Designing a minibinder against SecB

A site made of a strand next to helices poses a mixed chemical problem. Exposed backbone needs hydrogen-bond partners in precise alignment, nonpolar side chains need to be shielded from water, and nearby charges need either solvent or a partner. Here a 94-residue minibinder faces such a site on SecB, a protein-export chaperone from Neisseriales. All structures and outcomes below are computed predictions, untested by experiment.

Target sequence: MKIKLIRTFAEEFSLSSLNEDLERDEISFTTFTAASSFSPSRFFIGFNLTLRIEEQNQFAVKYLAEFESDSEATPEVLENNSFVQVNAPAIAYPFLRAFIATIMLNAGYEPPMLPAVNFQALYQKRVSSKNKDNT

Starting binder sequence: MRVLRIEVSSKNGDPPFDMSLREDEDPKKPKELVFEEGNGPPDFSGKIAEAFASLLNLPFNSPEFKEKLKQVIEVIKELAKEEGLDPVDIKIEQ

Each candidate makes one or more changes to the parent sequence, meaning the best design so far, and is compared with it. Changes always refer to the binder. The starting design has no reliably predicted position on the target.

The first candidate, S45Y, ranks far higher than the start. The binder now takes up a defined pose, in which Y45, on its first helix, rests against F83 and I91 on the target's helical surface. A broad aromatic ring can cover these nonpolar side chains as serine cannot, which probably anchors the complex. S45Y enters the parent sequence.

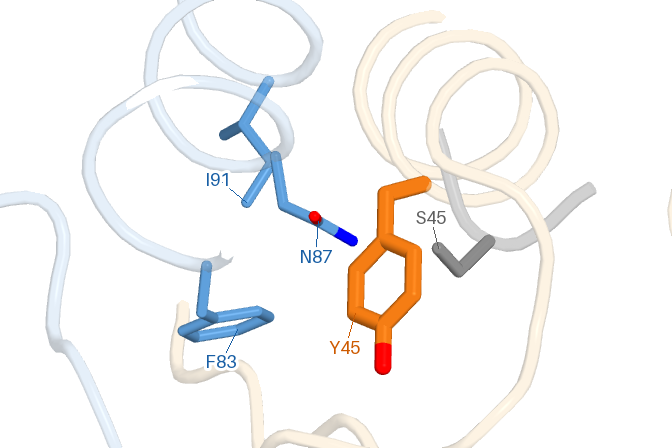
S45Y by target F83, N87 and I91, with the old binder laid onto the new pose, the old side chain gray, the new one orange and target residues blue. Only one of the repeated predictions is pictured each time, with dashes for its possible hydrogen bonds; the discussion ignores those that don't recur across predictions.

F35M, G46M and A49V together score far below the parent sequence. On the binder's third strand, M35 keeps the backbone hydrogen bond to target I3 and the contact with I91, and also reaches F83. In the helix, M46 leans on target A90, which glycine only grazed, and V49 meets I91 as alanine did. However, binder P42 loses its contact with target N87. The extra bulk may shift the helix, but no single change can be blamed.

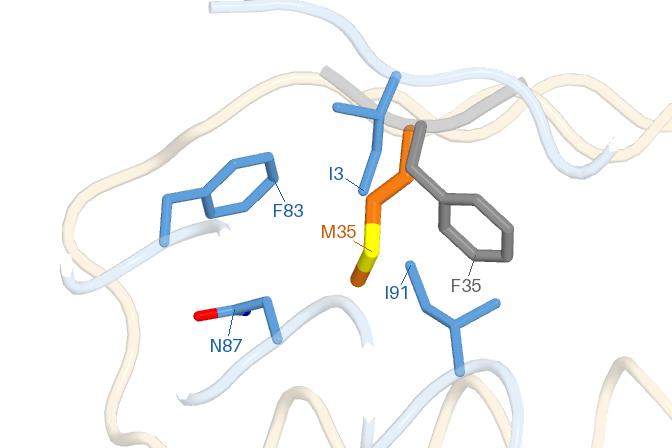
F35M with target I3, F83, N87 and I91.

With E32L, predicted binding is much weaker. Binder E32, on the third strand, lies against target K4 and forms a salt bridge with it. Leucine could lie along the lysine's carbon chain but cannot pair with its charge, and the candidate has no dependable pose. The charge pair appears to help hold the strands together.

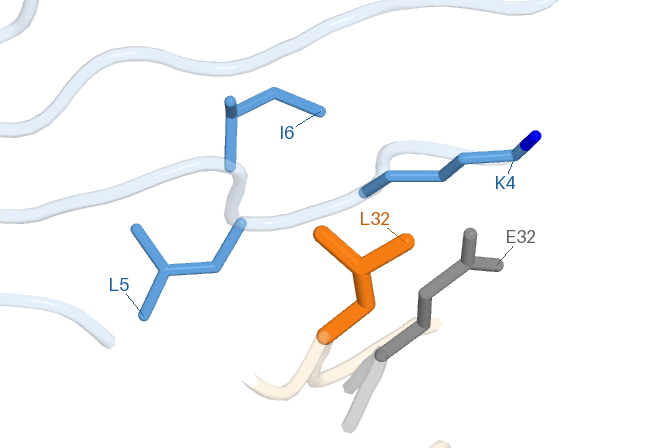
E32L near target K4, L5 and I6.

E37V is predicted to impair binding severely. Binder E37, in the loop after that strand, hydrogen-bonds to the backbone of target M1 and lies against M1 and F83. With valine the pose becomes uncertain. A short, branched side chain probably lacks glutamate's reach, and it cannot form hydrogen bonds.

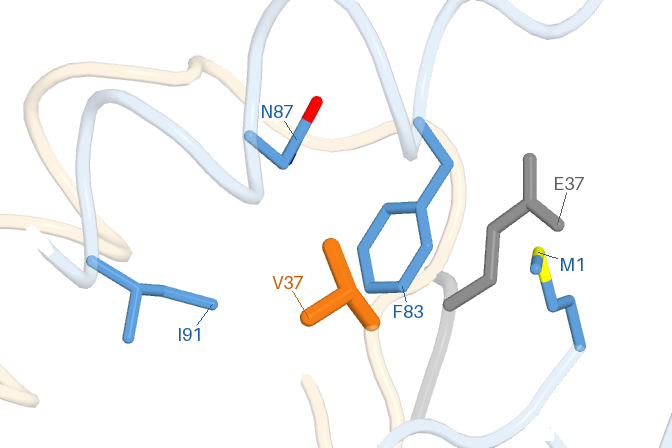
E37V, laid onto the earlier design's pose, with target M1, F83, N87 and I91.

F35Y ranks far lower than the parent sequence. Binder F35 pairs its backbone with target I3 and sets its ring against I91. Tyrosine adds only a hydroxyl, yet the binder can no longer be placed with confidence. The position may be too tight, or too sheltered from water, for a polar tip.

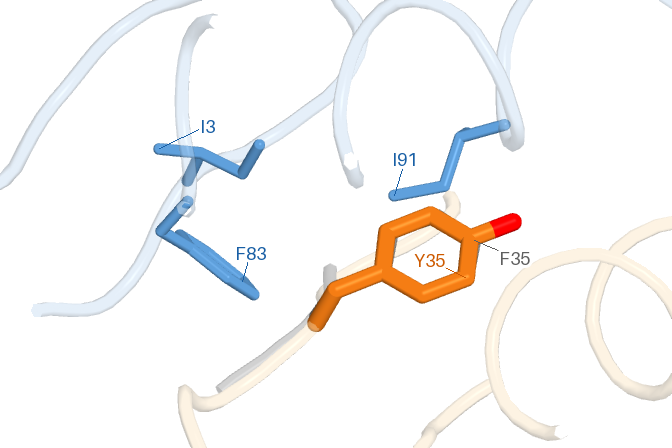
F35Y beside target I3, F83 and I91.

Combining E32Q, E37I and Y45Q is predicted to be very harmful, and leaves no settled pose. The changes remove the charge facing target K4, the glutamate beside M1 and the ring covering F83 and I91. Any of these losses could matter, and this candidate cannot separate them.

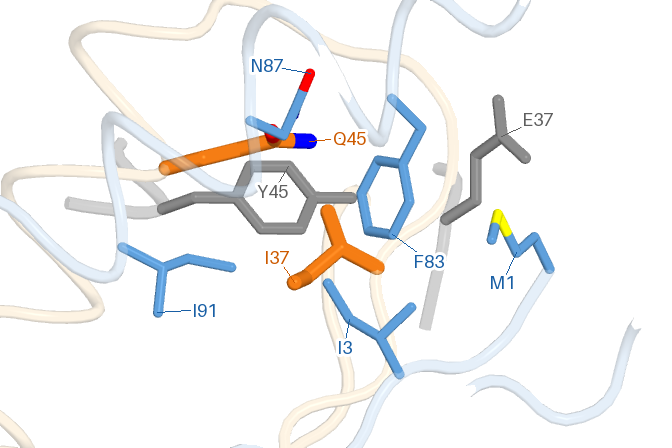
E37I and Y45Q, laid onto the earlier design's pose, with target M1, I3, F83, N87 and I91.

P42A with Y45S scores below the parent sequence. Near the start of the binder's helix, proline touched target V86 and N87, while alanine touches only V86. Binder S45 hydrogen-bonds to target N87 but gives up the packing on F83 and I91. A pose survives, so tyrosine is not strictly required, though the polar contact seems a poor exchange for its ring.

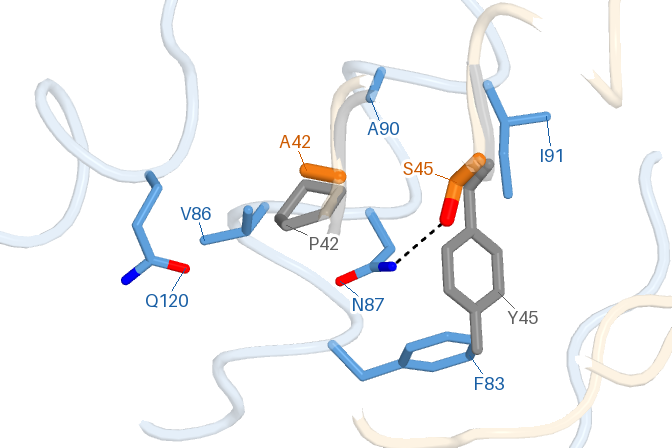
P42A and Y45S among target F83, V86, N87, A90 and I91.

L56V weakens predicted binding. Further along the binder's helix, L56 reaches target F95, whereas valine makes no persistent contact with the target. It is just as nonpolar in character but a carbon shorter, so the likely problem is reach.

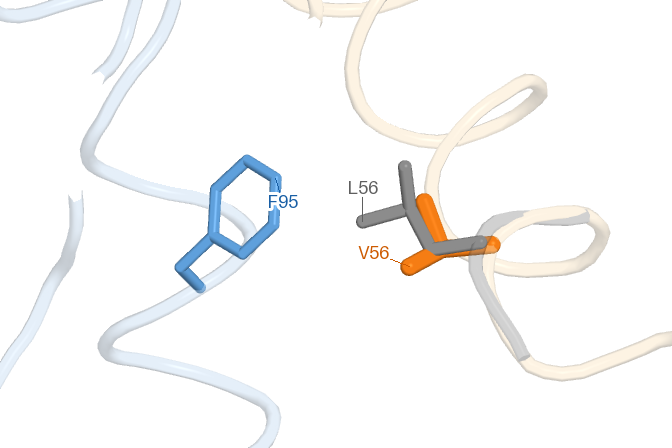
L56V opposite target F95.

The candidate carrying E32D, E36M and L56F ranks far lower. Binder D32 still touches target K4 but loses the salt bridge, suggesting that the acid needs length as well as charge. On the same strand, M36 gains packing on target K2, which glutamate hardly touched. Binder F56 fails to keep the contact with target F95, so a larger side chain does not simply substitute for leucine. The losses seem to outweigh the gain, in unknown shares.

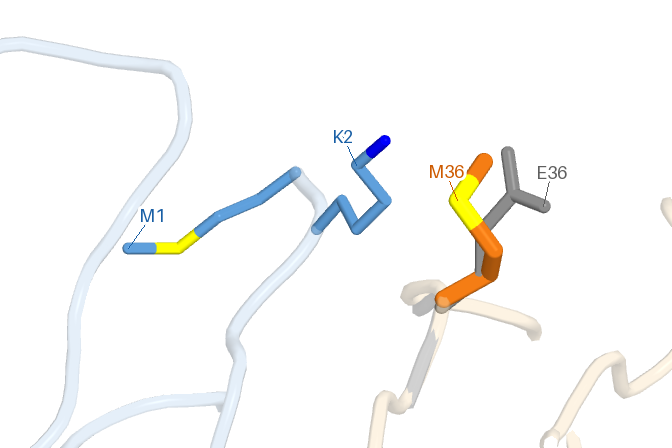
E36M next to target M1 and K2.

Y45V together with I92V gives much weaker predicted binding, and no reliable pose emerges. Binder I92 is a loop residue with no lasting target contact, so suspicion falls on the loss of Y45 from target F83 and I91. Valine is small and poorly suited to helices, although an indirect effect of I92V is not excluded.

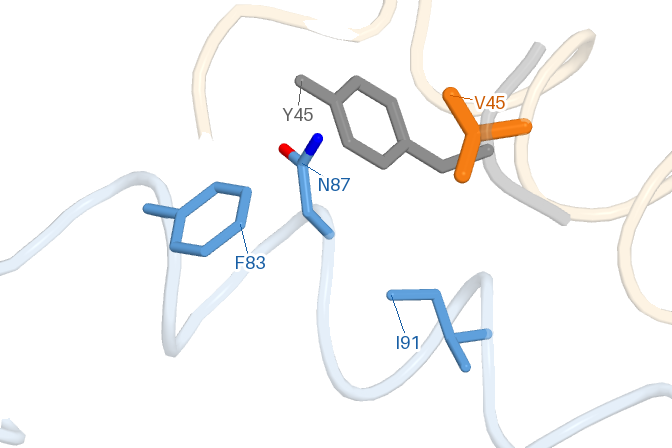
Y45V facing target F83, N87 and I91.

L33Q and E36R score far below the parent sequence. Binder L33 shares a backbone hydrogen bond with target L5, while E36 only brushes M1, K2 and F83. Glutamine could in principle keep that bond, so the contacts do not explain why the pose becomes uncertain. Lost nonpolar character at binder position 33, or arginine's charge near target K2, may contribute.

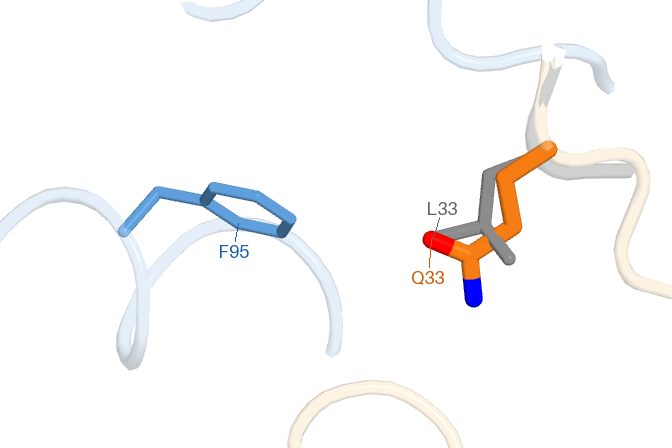
L33Q, laid onto the earlier design's pose, with target F95.

R22K paired with F35L is predicted to impair binding greatly, with no convincing pose remaining. Binder R22, on the second strand, sits near the like charge of target K2, and lysine keeps that charge. Leucine replaces the flat ring that lay on target I91 with a smaller, branched group. This is the likelier cause, though it is not isolated.

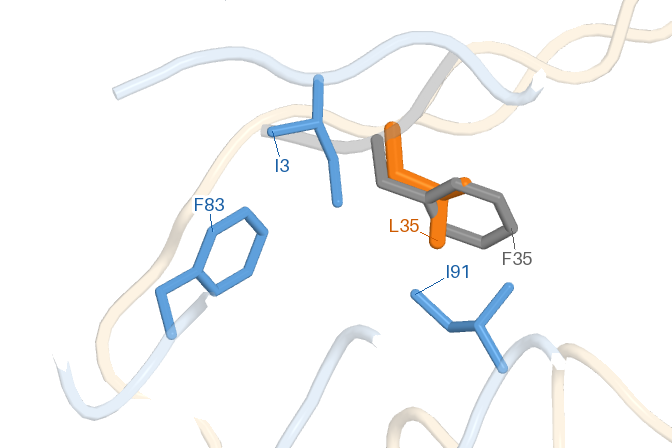
F35L with target I3, F83 and I91.

G46P ranks far lower. Binder G46 lies in the helix, just skimming target A90, I91 and P94, and with proline the binder has no well-defined position. Proline lacks the backbone hydrogen that a helix uses for bonding, and it adds bulk where the helices pass close together. Either could upset the fit.

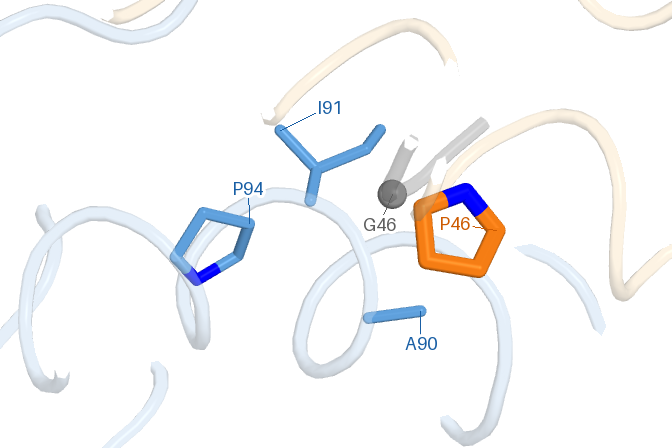
G46P near target A90, I91 and P94.

Predicted binding falls sharply with L33P, P42T and D43E. Proline at binder position 33 cannot donate a backbone hydrogen bond, which threatens the pairing with target L5. Binder P42 had rested on target V86 and N87, and D43 scarcely touched V117. No trustworthy pose results; strand disruption is a plausible reason, but the helix changes may contribute.

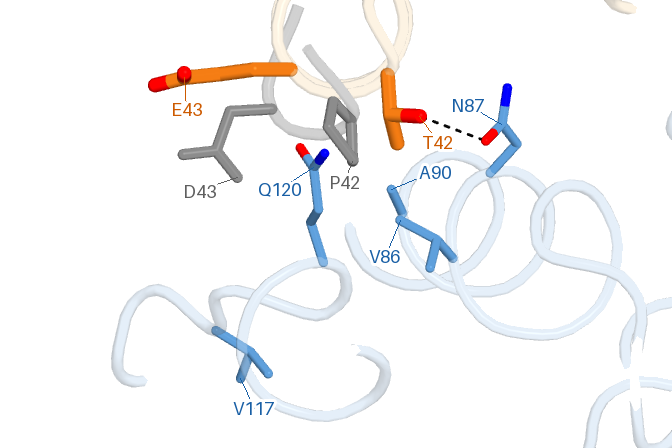
P42T and D43E with target V86, N87, A90, V117 and Q120.

E36K, P42A and A53I together rank higher than the parent sequence. Binder K36 packs against target K2 despite their like charges, presumably through its carbon chain. A42 keeps proline's contacts with target V86 and N87. In the binder's helix, I53 reaches target P94 as well as the F95 that alanine touched. Fuller nonpolar coverage is a reasonable explanation, although no change earns the credit alone. All three are carried forward.

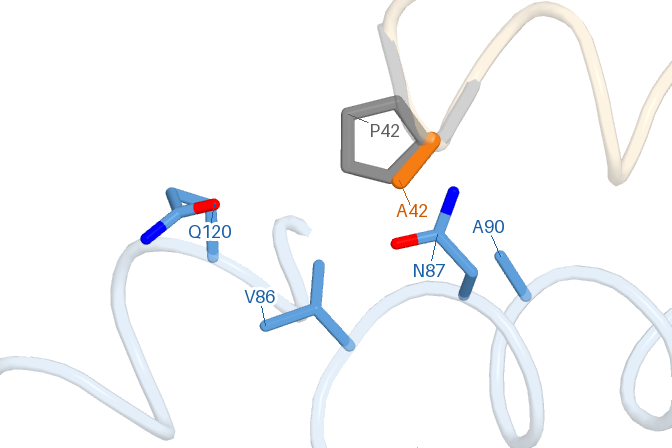
P42A beside target V86, N87, A90 and Q120.

P41G and Q94N are predicted to improve binding greatly. Neither position makes a sustained target contact before or after, so the contacts do not explain the gain. Glycine in the loop just ahead of the binder's helix might let it settle more easily, but this is conjecture, and N94 at the binder's C-terminus could also matter. Both join the parent sequence.

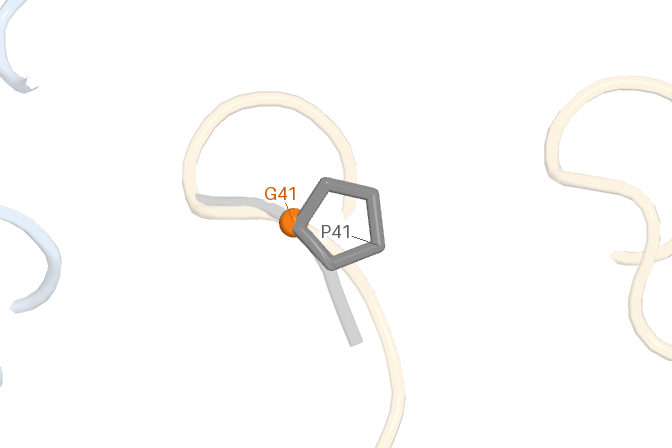
P41G, with no target residue close enough to be drawn.

L33F, F35I and E50I score far below this parent sequence. In the parent, binder L33 pairs with target L5 and also touches F95, F35 pairs with I3 and covers I91, and E50, in the helix, lies on P94 and forms a salt bridge with R97. The candidate reshapes both strand side chains and removes the acid, and its pose is unresolved. Poorer fit and the lost charge pair are both possible causes.

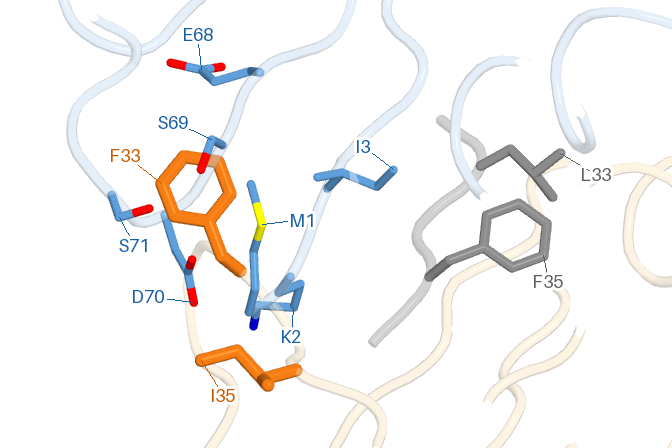
F35I and L33F, laid onto the earlier design's pose, with target M1, K2, I3 and residues E68 to S71.

The best design overall carries S45Y, E36K, P42A, A53I, P41G and Q94N. It ranks far higher than the start, and its interface is predicted with confidence.

Final binder sequence: MRVLRIEVSSKNGDPPFDMSLREDEDPKKPKELVFKEGNGGADFYGKIAEAFISLLNLPFNSPEFKEKLKQVIEVIKELAKEEGLDPVDIKIEN

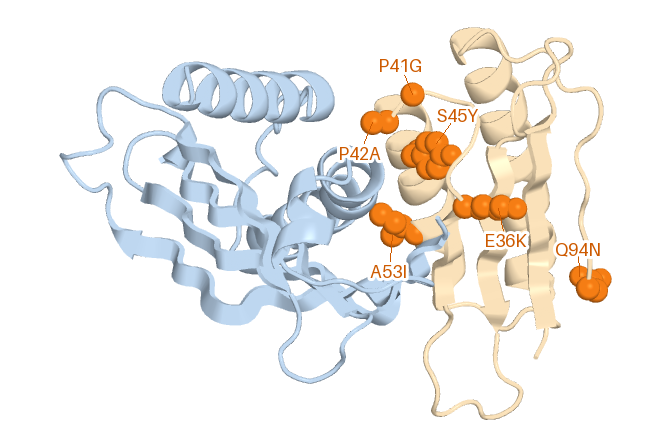
The final complex, with the target pale blue, the binder pale orange and side chains that differ from the start as orange spheres.

The predictions favor a binder that pairs a strand with the target's N-terminal strand while laying a helix over the nonpolar surface beside it. Binder L33, F35 and E37 make backbone hydrogen bonds with target L5, I3 and M1, respectively, and binder V34 rests on target K2 and K4. Glutamate is preferred at binder position 32, opposite target K4, and at 37, by target M1 and F83. At binder position 35, every candidate that replaces phenylalanine ranks far lower, although only tyrosine is tried alone.

On the helix, the predictions favor an aromatic ring at binder position 45 to cover target F83 and I91, and leucine at 56 to reach F95. The best design also has small residues at 42, 46 and 49, isoleucine at 53 against target P94 and F95, and glutamate at 50 paired with target R97. These preferences, like that for glycine at binder position 41, rest largely on grouped changes and are less certain. The changes to avoid, as far as the predictions go, are proline within the pairing strand or at binder position 46, loss of the interface glutamates, a polar tip at 35, and shorter side chains at 45 or 56.